Substitutions in a nanobody designed against a Bathyarchaeota protein

The target is a pyridoxamine 5'-phosphate oxidase N-terminal domain-containing protein from a Candidatus Bathyarchaeota archaeon.

Target sequence: MSFCVCTKMVKLDDKIREAFSSQRTIPMATVNKEGIPNVIYVGMWWWEDEETLCVINNYLRKTLKNIHDNGWASFVCWGKNGSFQIKCKAEDITEGPVYEKGHKIATDREKPFPGRSVIACKVVELYQGSGGEGAGDRIL

Starting nanobody, numbered sequentially along the chain: EVQLVESGGGLVQAGGSLRLSCVASGIDISIFSMAWYRQPPGNERDWVATIQQGGTFYADSVKGRFTVSRDNAKNTLYLQMNSLEPEDTATYYCWDQFNQIWGQGTLVTVSS

Structure prediction before any mutation:
Amino acid sequence: MSFCVCTKMVKLDDKIREAFSSQRTIPMATVNKEGIPNVIYVGMWWWEDEETLCVINNYLRKTLKNIHDNGWASFVCWGKNGSFQIKCKAEDITEGPVYEKGHKIATDREKPFPGRSVIACKVVELYQGSGGEGAGDRIL
Amino acid sequence: EVQLVESGGGLVQAGGSLRLSCVASGIDISIFSMAWYRQPPGNERDWVATIQQGGTFYADSVKGRFTVSRDNAKNTLYLQMNSLEPEDTATYYCWDQFNQIWGQGTLVTVSS
């Protein structure tokens, strides 16, 4: 099934991507079709490029269902390297090079994780996080 | 057990170049997210550069002058530092994002 992307993607500067990467875990928010939110911490993720945040699906359940239903995900980071929020359109990847990278990260460990799929989250909006009068403002 | 060991630090004149190494054991750096940080004397540890599956990214202060790379056969992370400035004086650390492990650091001193 082809994925049609009609939403303009945004490219994140190195410093913004590192603000997320400097954290051990990041919160990931999704929503079901009734508008009820779900939030989890994700600990196995990486930047695939300037606009794509990839999350390894080891044990996702409600989050995975929400991604399949509407594809919306949001992430935040908070720390001395910066505070930002992104909103993303996400796709569940079960084969191909991105999947293989995520699967290897999950399984190439002393205590392996399943690495069932990779959620590829394309950034569509960037917001300023906490820290003053500009908190919540759209940056891109 | 994961271990990271930095080397290659030393005294260099402004405008010079230096290459730092970080030898890893207990992880396969070809698939793990790795970074360089630095701690200037009397200051906090600052991010310098990151290498991960999707490529490399750099702090604004070093972009164009520093290059992070890795040699998968040697399981070694590198930081090539060119056009060094006195403000680059710091202890440089390598860091593994997935395991949150630091090396012991290597001191770089850039003289005027």

All structures and binding changes described here are computed predictions, not experimental observations.

The first design looks at D28P in the binder's CDR1, and the prediction is greatly enhanced binding. The starting nanobody cannot be placed reliably on the target, whereas this variant can. Pro28 only grazes target Asp108, so the gain may come from stiffening the loop or removing a negative charge near that aspartate. This design becomes the template, the running best on which substitutions are made.

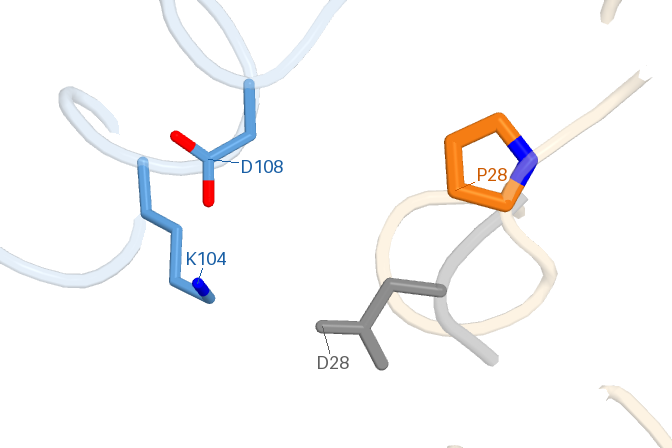
D28P near target Lys104 and Asp108, with the old side chain gray, the new one orange and target residues blue. Dashes in these pictures mark polar contacts in a single prediction; some don't hold up in repeat predictions, and the text doesn't count them.

For F57D in CDR2, predicted binding moves sharply downward. Phe57 rests against target Asp14, Arg17 and Glu18, but with aspartate the binder has no dependable placement. A short carboxylate probably sacrifices that packing while repelling the two acidic residues. The template is unchanged.

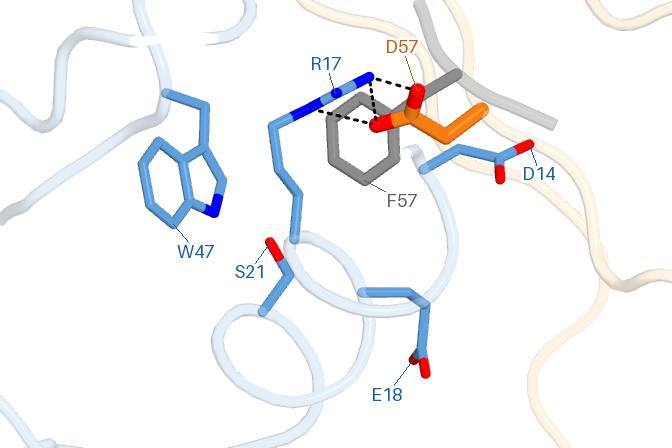
F57D with target Asp14, Arg17 and Glu18.

With F57W in place, the binder is expected to bind much worse. Tryptophan is still aromatic, yet the modelled complex becomes uncertain. Its larger ring system may not fit where phenylalanine lies along the target helix, and Phe57 stays.

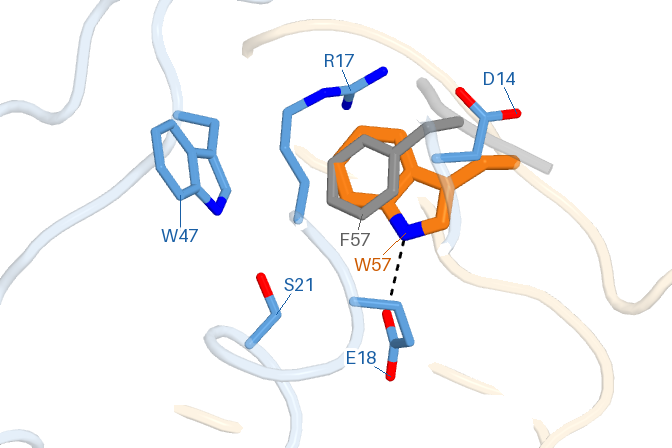
F57W beside target Asp14, Arg17, Glu18 and Trp47.

It seems that S33T, placed in the template's CDR1, favors predicted binding. Neither serine nor threonine touches the target consistently. Elsewhere, binder Ile31 and Glu44 gain packing against target Lys104 and Lys80, respectively, while binder Trp47 and Thr50 lose hydrogen bonds to target Glu18. The benefit is presumably indirect, perhaps because the added methyl group adjusts the loop. Thr33 joins Pro28 in the template.

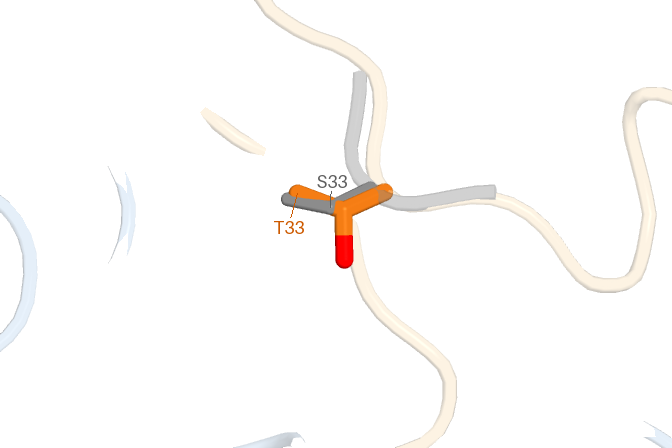
S33T, with no target residue near enough to draw.

The next design revisits F57D on this updated template, and the prediction is greatly reduced binding. Phe57 now contacts target Trp47 as well as Asp14, Arg17 and Glu18, and aspartate again leaves the complex unresolved. Thr33 evidently does not compensate for losing the ring.

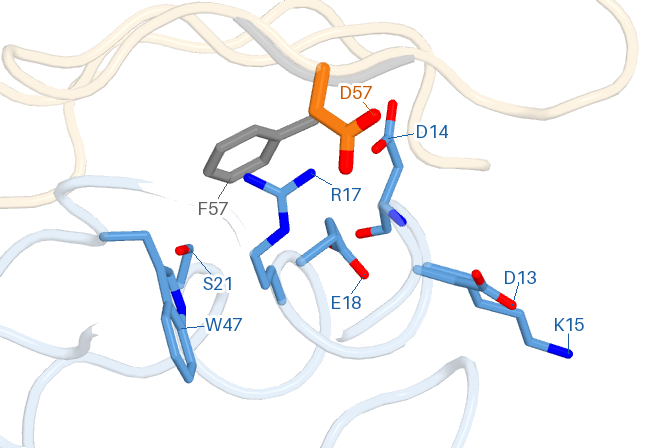
F57D laid onto the earlier design's pose, near target Asp14, Arg17, Glu18 and Trp47.

For P28R, predicted binding moves in neither direction to any real extent. Arginine turns proline's glancing contact with target Asp108 into packing and a salt bridge. The cost of desolvating and ordering a long, charged side chain may cancel the benefit of the ion pair. The template keeps Pro28.

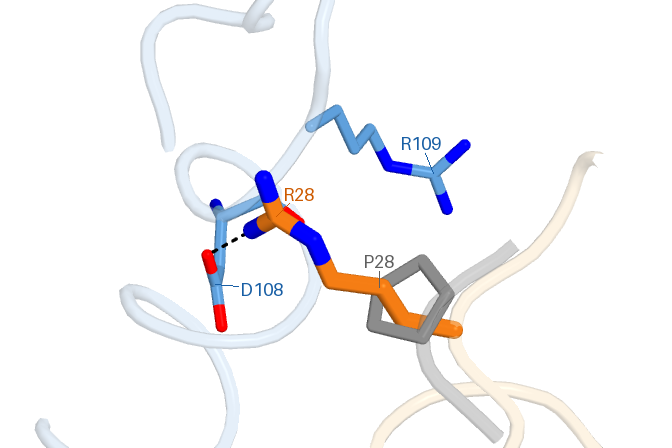
P28R with target Asp108 and Arg109.

With Q97W in CDR3, the binder is predicted to bind far worse. Gln97 forms hydrogen bonds to the backbone of target Gln23 and Arg24, whereas the tryptophan variant finds no convincing position. A bulky indole probably cannot reproduce the amide's bonding against this loop, and the substitution is dropped.

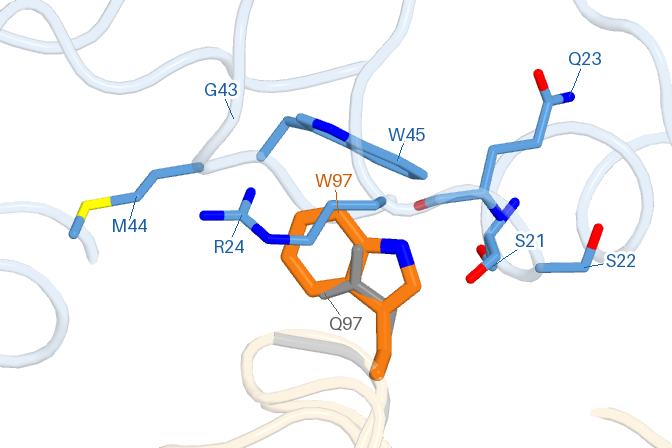
Q97W laid onto the earlier design's pose, near target Gln23, Arg24 and Trp45.

It appears that F98V, also in CDR3, is highly unfavorable to computed binding. Phe98 lies against target Arg24 and Met44, and its backbone hydrogen-bonds to Arg24. Valine merely brushes target Arg109. Binder Glu44, Gln52 and Gln53 also lose their respective contacts with target Lys80, Ser21 and Ile105, suggesting that the ring helps seat the wider interface. Phe98 is retained.

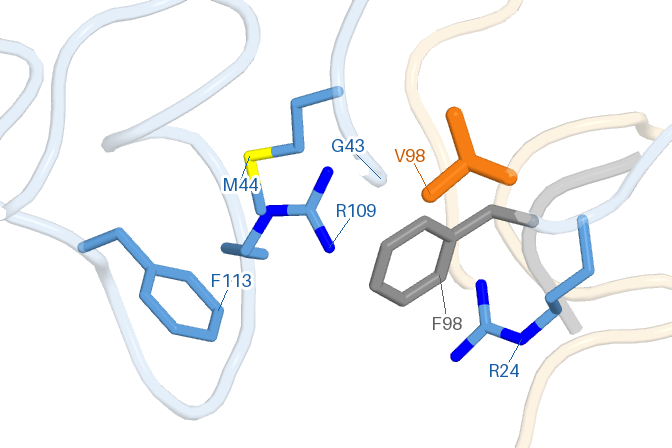
F98V with target Arg24, Met44 and Arg109.

Another design examines Q97N, and the prediction is much weaker binding. Asparagine keeps the amide but is one methylene shorter, and its hydrogen bonds go to the target backbone at Ser21, Ser22 and Gln23 instead of Gln23 and Arg24. Packing is lost between binder Phe98 and target Met44, and between binder Glu44 and target Lys80. Glutamine's reach seems to matter, and it stays.

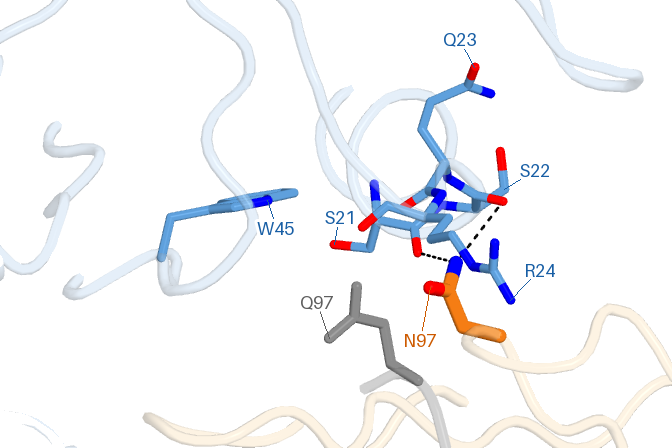
Q97N beside target Ser21, Ser22, Gln23 and Arg24.

For F57R, the direction of predicted binding is steeply downward. Arginine could in principle pair with target Asp14 or Glu18, but no reliable complex emerges to replace the one in which phenylalanine packs there. Complementary charge appears to be no substitute for the ring.

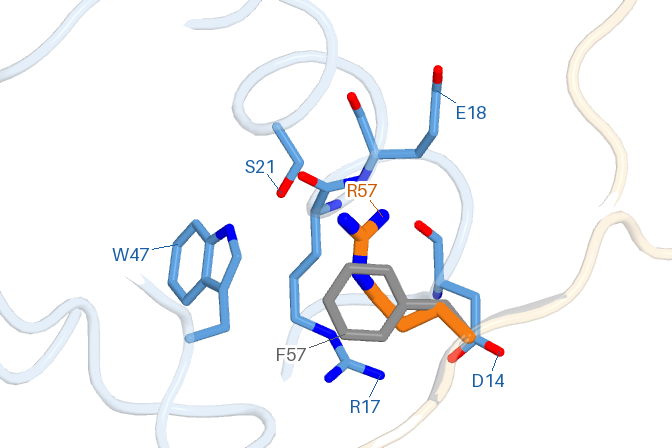
F57R laid onto the earlier design's pose, near target Asp14, Arg17 and Glu18.

With F57I in place, the binder is modelled as binding much worse. Isoleucine preserves hydrophobicity, yet the binder's position becomes uncertain. A branched aliphatic group probably cannot match the flat face that phenylalanine presents to the target helix and target Trp47.

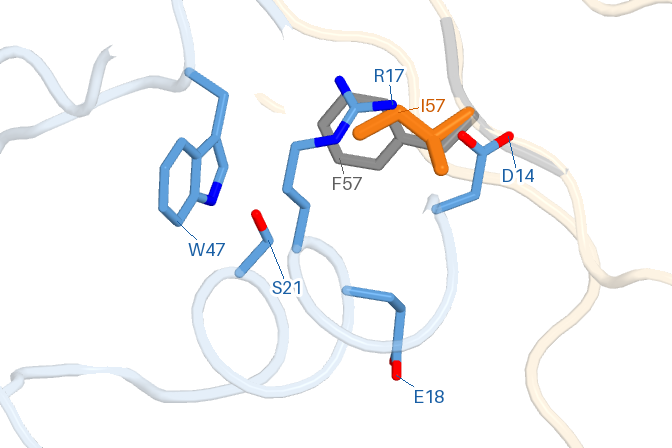
F57I laid onto the earlier design's pose, near target Arg17, Glu18 and Trp47.

It seems that F57V, placed in the template, is strongly unfavorable to predicted binding. This variant also lacks a settled placement. Valine is smaller than isoleucine and likely covers even less of the patch occupied by Phe57, which remains in the template.

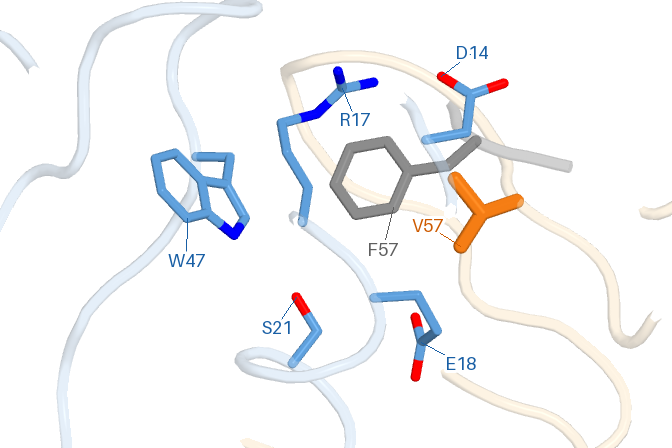
F57V with target Asp14, Arg17, Glu18 and Trp47.

The following design looks at P28T, and the prediction is essentially unchanged binding. Proline's faint contact with target Asp108 disappears, and threonine makes no lasting contact of its own. Since proline, arginine and threonine perform alike, the earlier gain more likely reflects removing aspartate than stiffening the loop. Pro28 is kept.

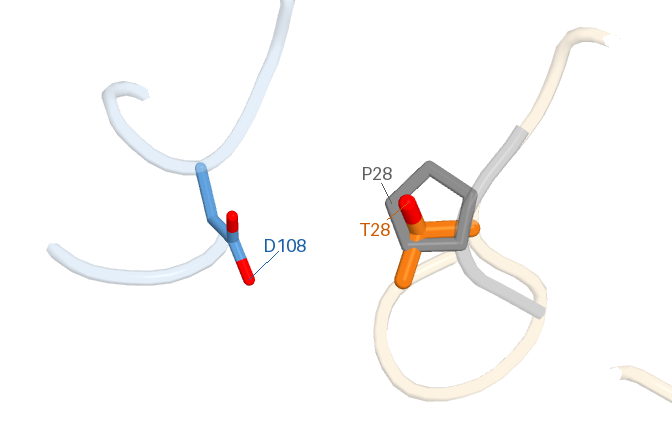
P28T near target Asp108.

For F98G, computed binding falls sharply. Glycine preserves the backbone hydrogen bond to target Arg24 but has no side chain to lay against Arg24 and Met44. That bond alone appears insufficient, and extra loop flexibility may add to the cost. The template keeps Phe98.

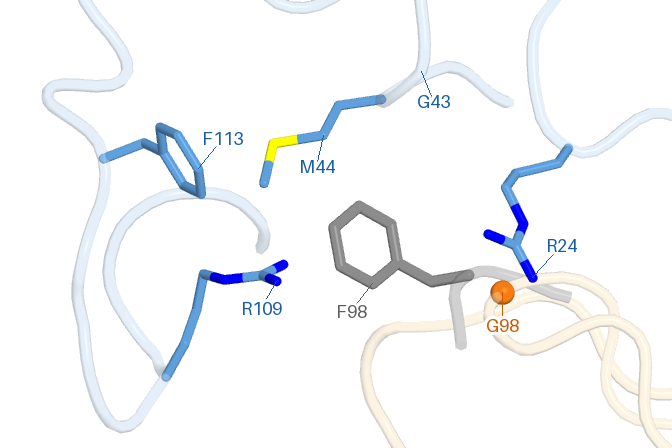
F98G with target Arg24, Gly43 and Met44.

With F57H in place, the binder is expected to bind far worse. Histidine still contacts target Arg17 and Glu18, but exchanges target Asp14 and Trp47 for Ser21 as the binder shifts. Binder Tyr37 moves its hydrogen bond from target Glu18 to the Ser22 backbone, and the backbone of binder Glu1 bonds to target Glu110. Binder Pro28 replaces Ile31 against target Asp108, and binder Glu44 stops packing against target Lys80. The smaller, more polar ring seems to support only a poorer arrangement and is not adopted.

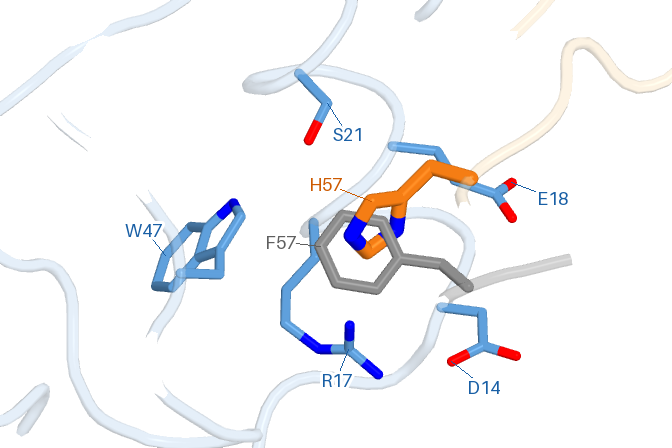
F57H beside target Arg17, Glu18 and Ser21.

It appears that Q52L in CDR2 is very unfavorable to modelled binding. Gln52 hydrogen-bonds to target Ser21 and the backbone of target Trp47 while resting on target Trp46. Leucine's side chain can form neither bond, which probably explains why the variant cannot be placed with confidence. Gln52 stays.

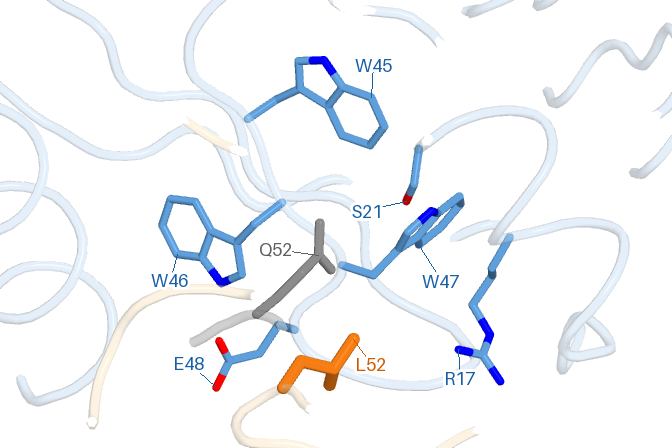
Q52L with target Ser21, Trp46 and Trp47.

A further design examines F32L in CDR1, and the prediction is enhanced binding. Phe32 leans on target Arg109, whereas Leu32 has no persistent target contact and binder Ile31 now packs against that arginine. Packing between binder Glu44 and target Lys80 is lost. The smaller side chain may let the loop settle better, although the contacts do not clearly explain the gain. Leu32 enters the template.

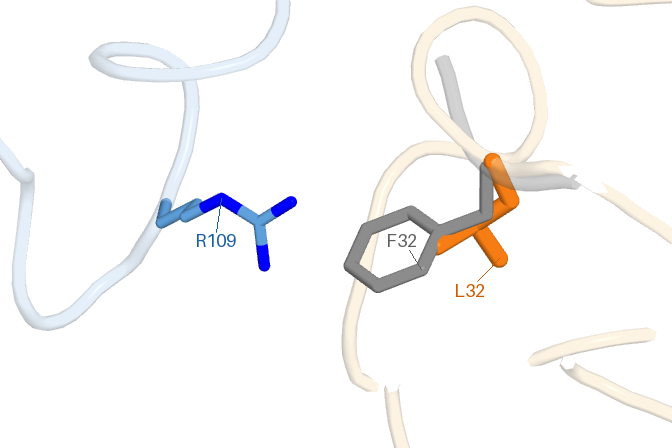
F32L near target Arg109.

For F98L, the direction of predicted binding is downward. In this template Phe98 packs against target Arg24, Met44 and Arg109 and keeps its backbone hydrogen bond to Arg24. Leucine only skims the two arginines, probably because it lacks the broad aromatic face that suits arginine and methionine side chains. The template is unchanged.

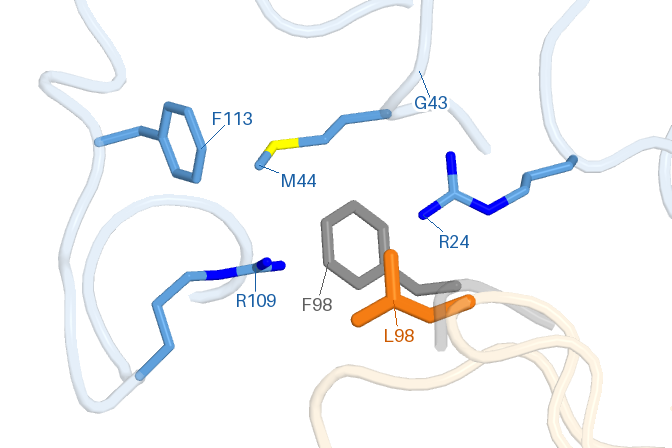
F98L with target Arg24, Met44 and Arg109.

The best design overall carries D28P, F32L and S33T. It has a confidently modelled interface and is predicted to bind far better than the starting nanobody.

Final sequence: EVQLVESGGGLVQAGGSLRLSCVASGIPISILTMAWYRQPPGNERDWVATIQQGGTFYADSVKGRFTVSRDNAKNTLYLQMNSLEPEDTATYYCWDQFNQIWGQGTLVTVSS

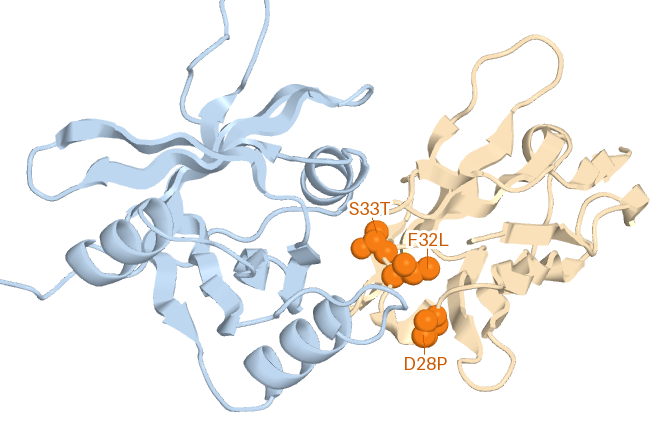
The final complex, with the target pale blue, the binder pale orange and side chains that differ from the start as orange spheres.

The predictions favor a binder that holds this target with two phenylalanines and two glutamines. Phe57 covers target Asp14, Arg17, Glu18 and Trp47, while Phe98 meets target Arg24, Met44 and Arg109. Gln52 bonds to target Ser21 and the Trp47 backbone, and Gln97 reaches the target backbone at Gln23 and Arg24. Modelled framework contacts, untested by substitution, include salt bridges from binder Glu44 and Asp46 to target Lys80 and from binder Lys63 to target Asp14.

The predicted gains come from CDR1 positions with little direct contact in the final design, favoring leucine at 32, threonine at 33, and proline, arginine or threonine over aspartate at 28. The predictions argue against charged, aliphatic or differently sized aromatic residues at 57, smaller nonaromatic residues at 98, loss of the amide at 52, and a shorter or bulkier side chain at 97.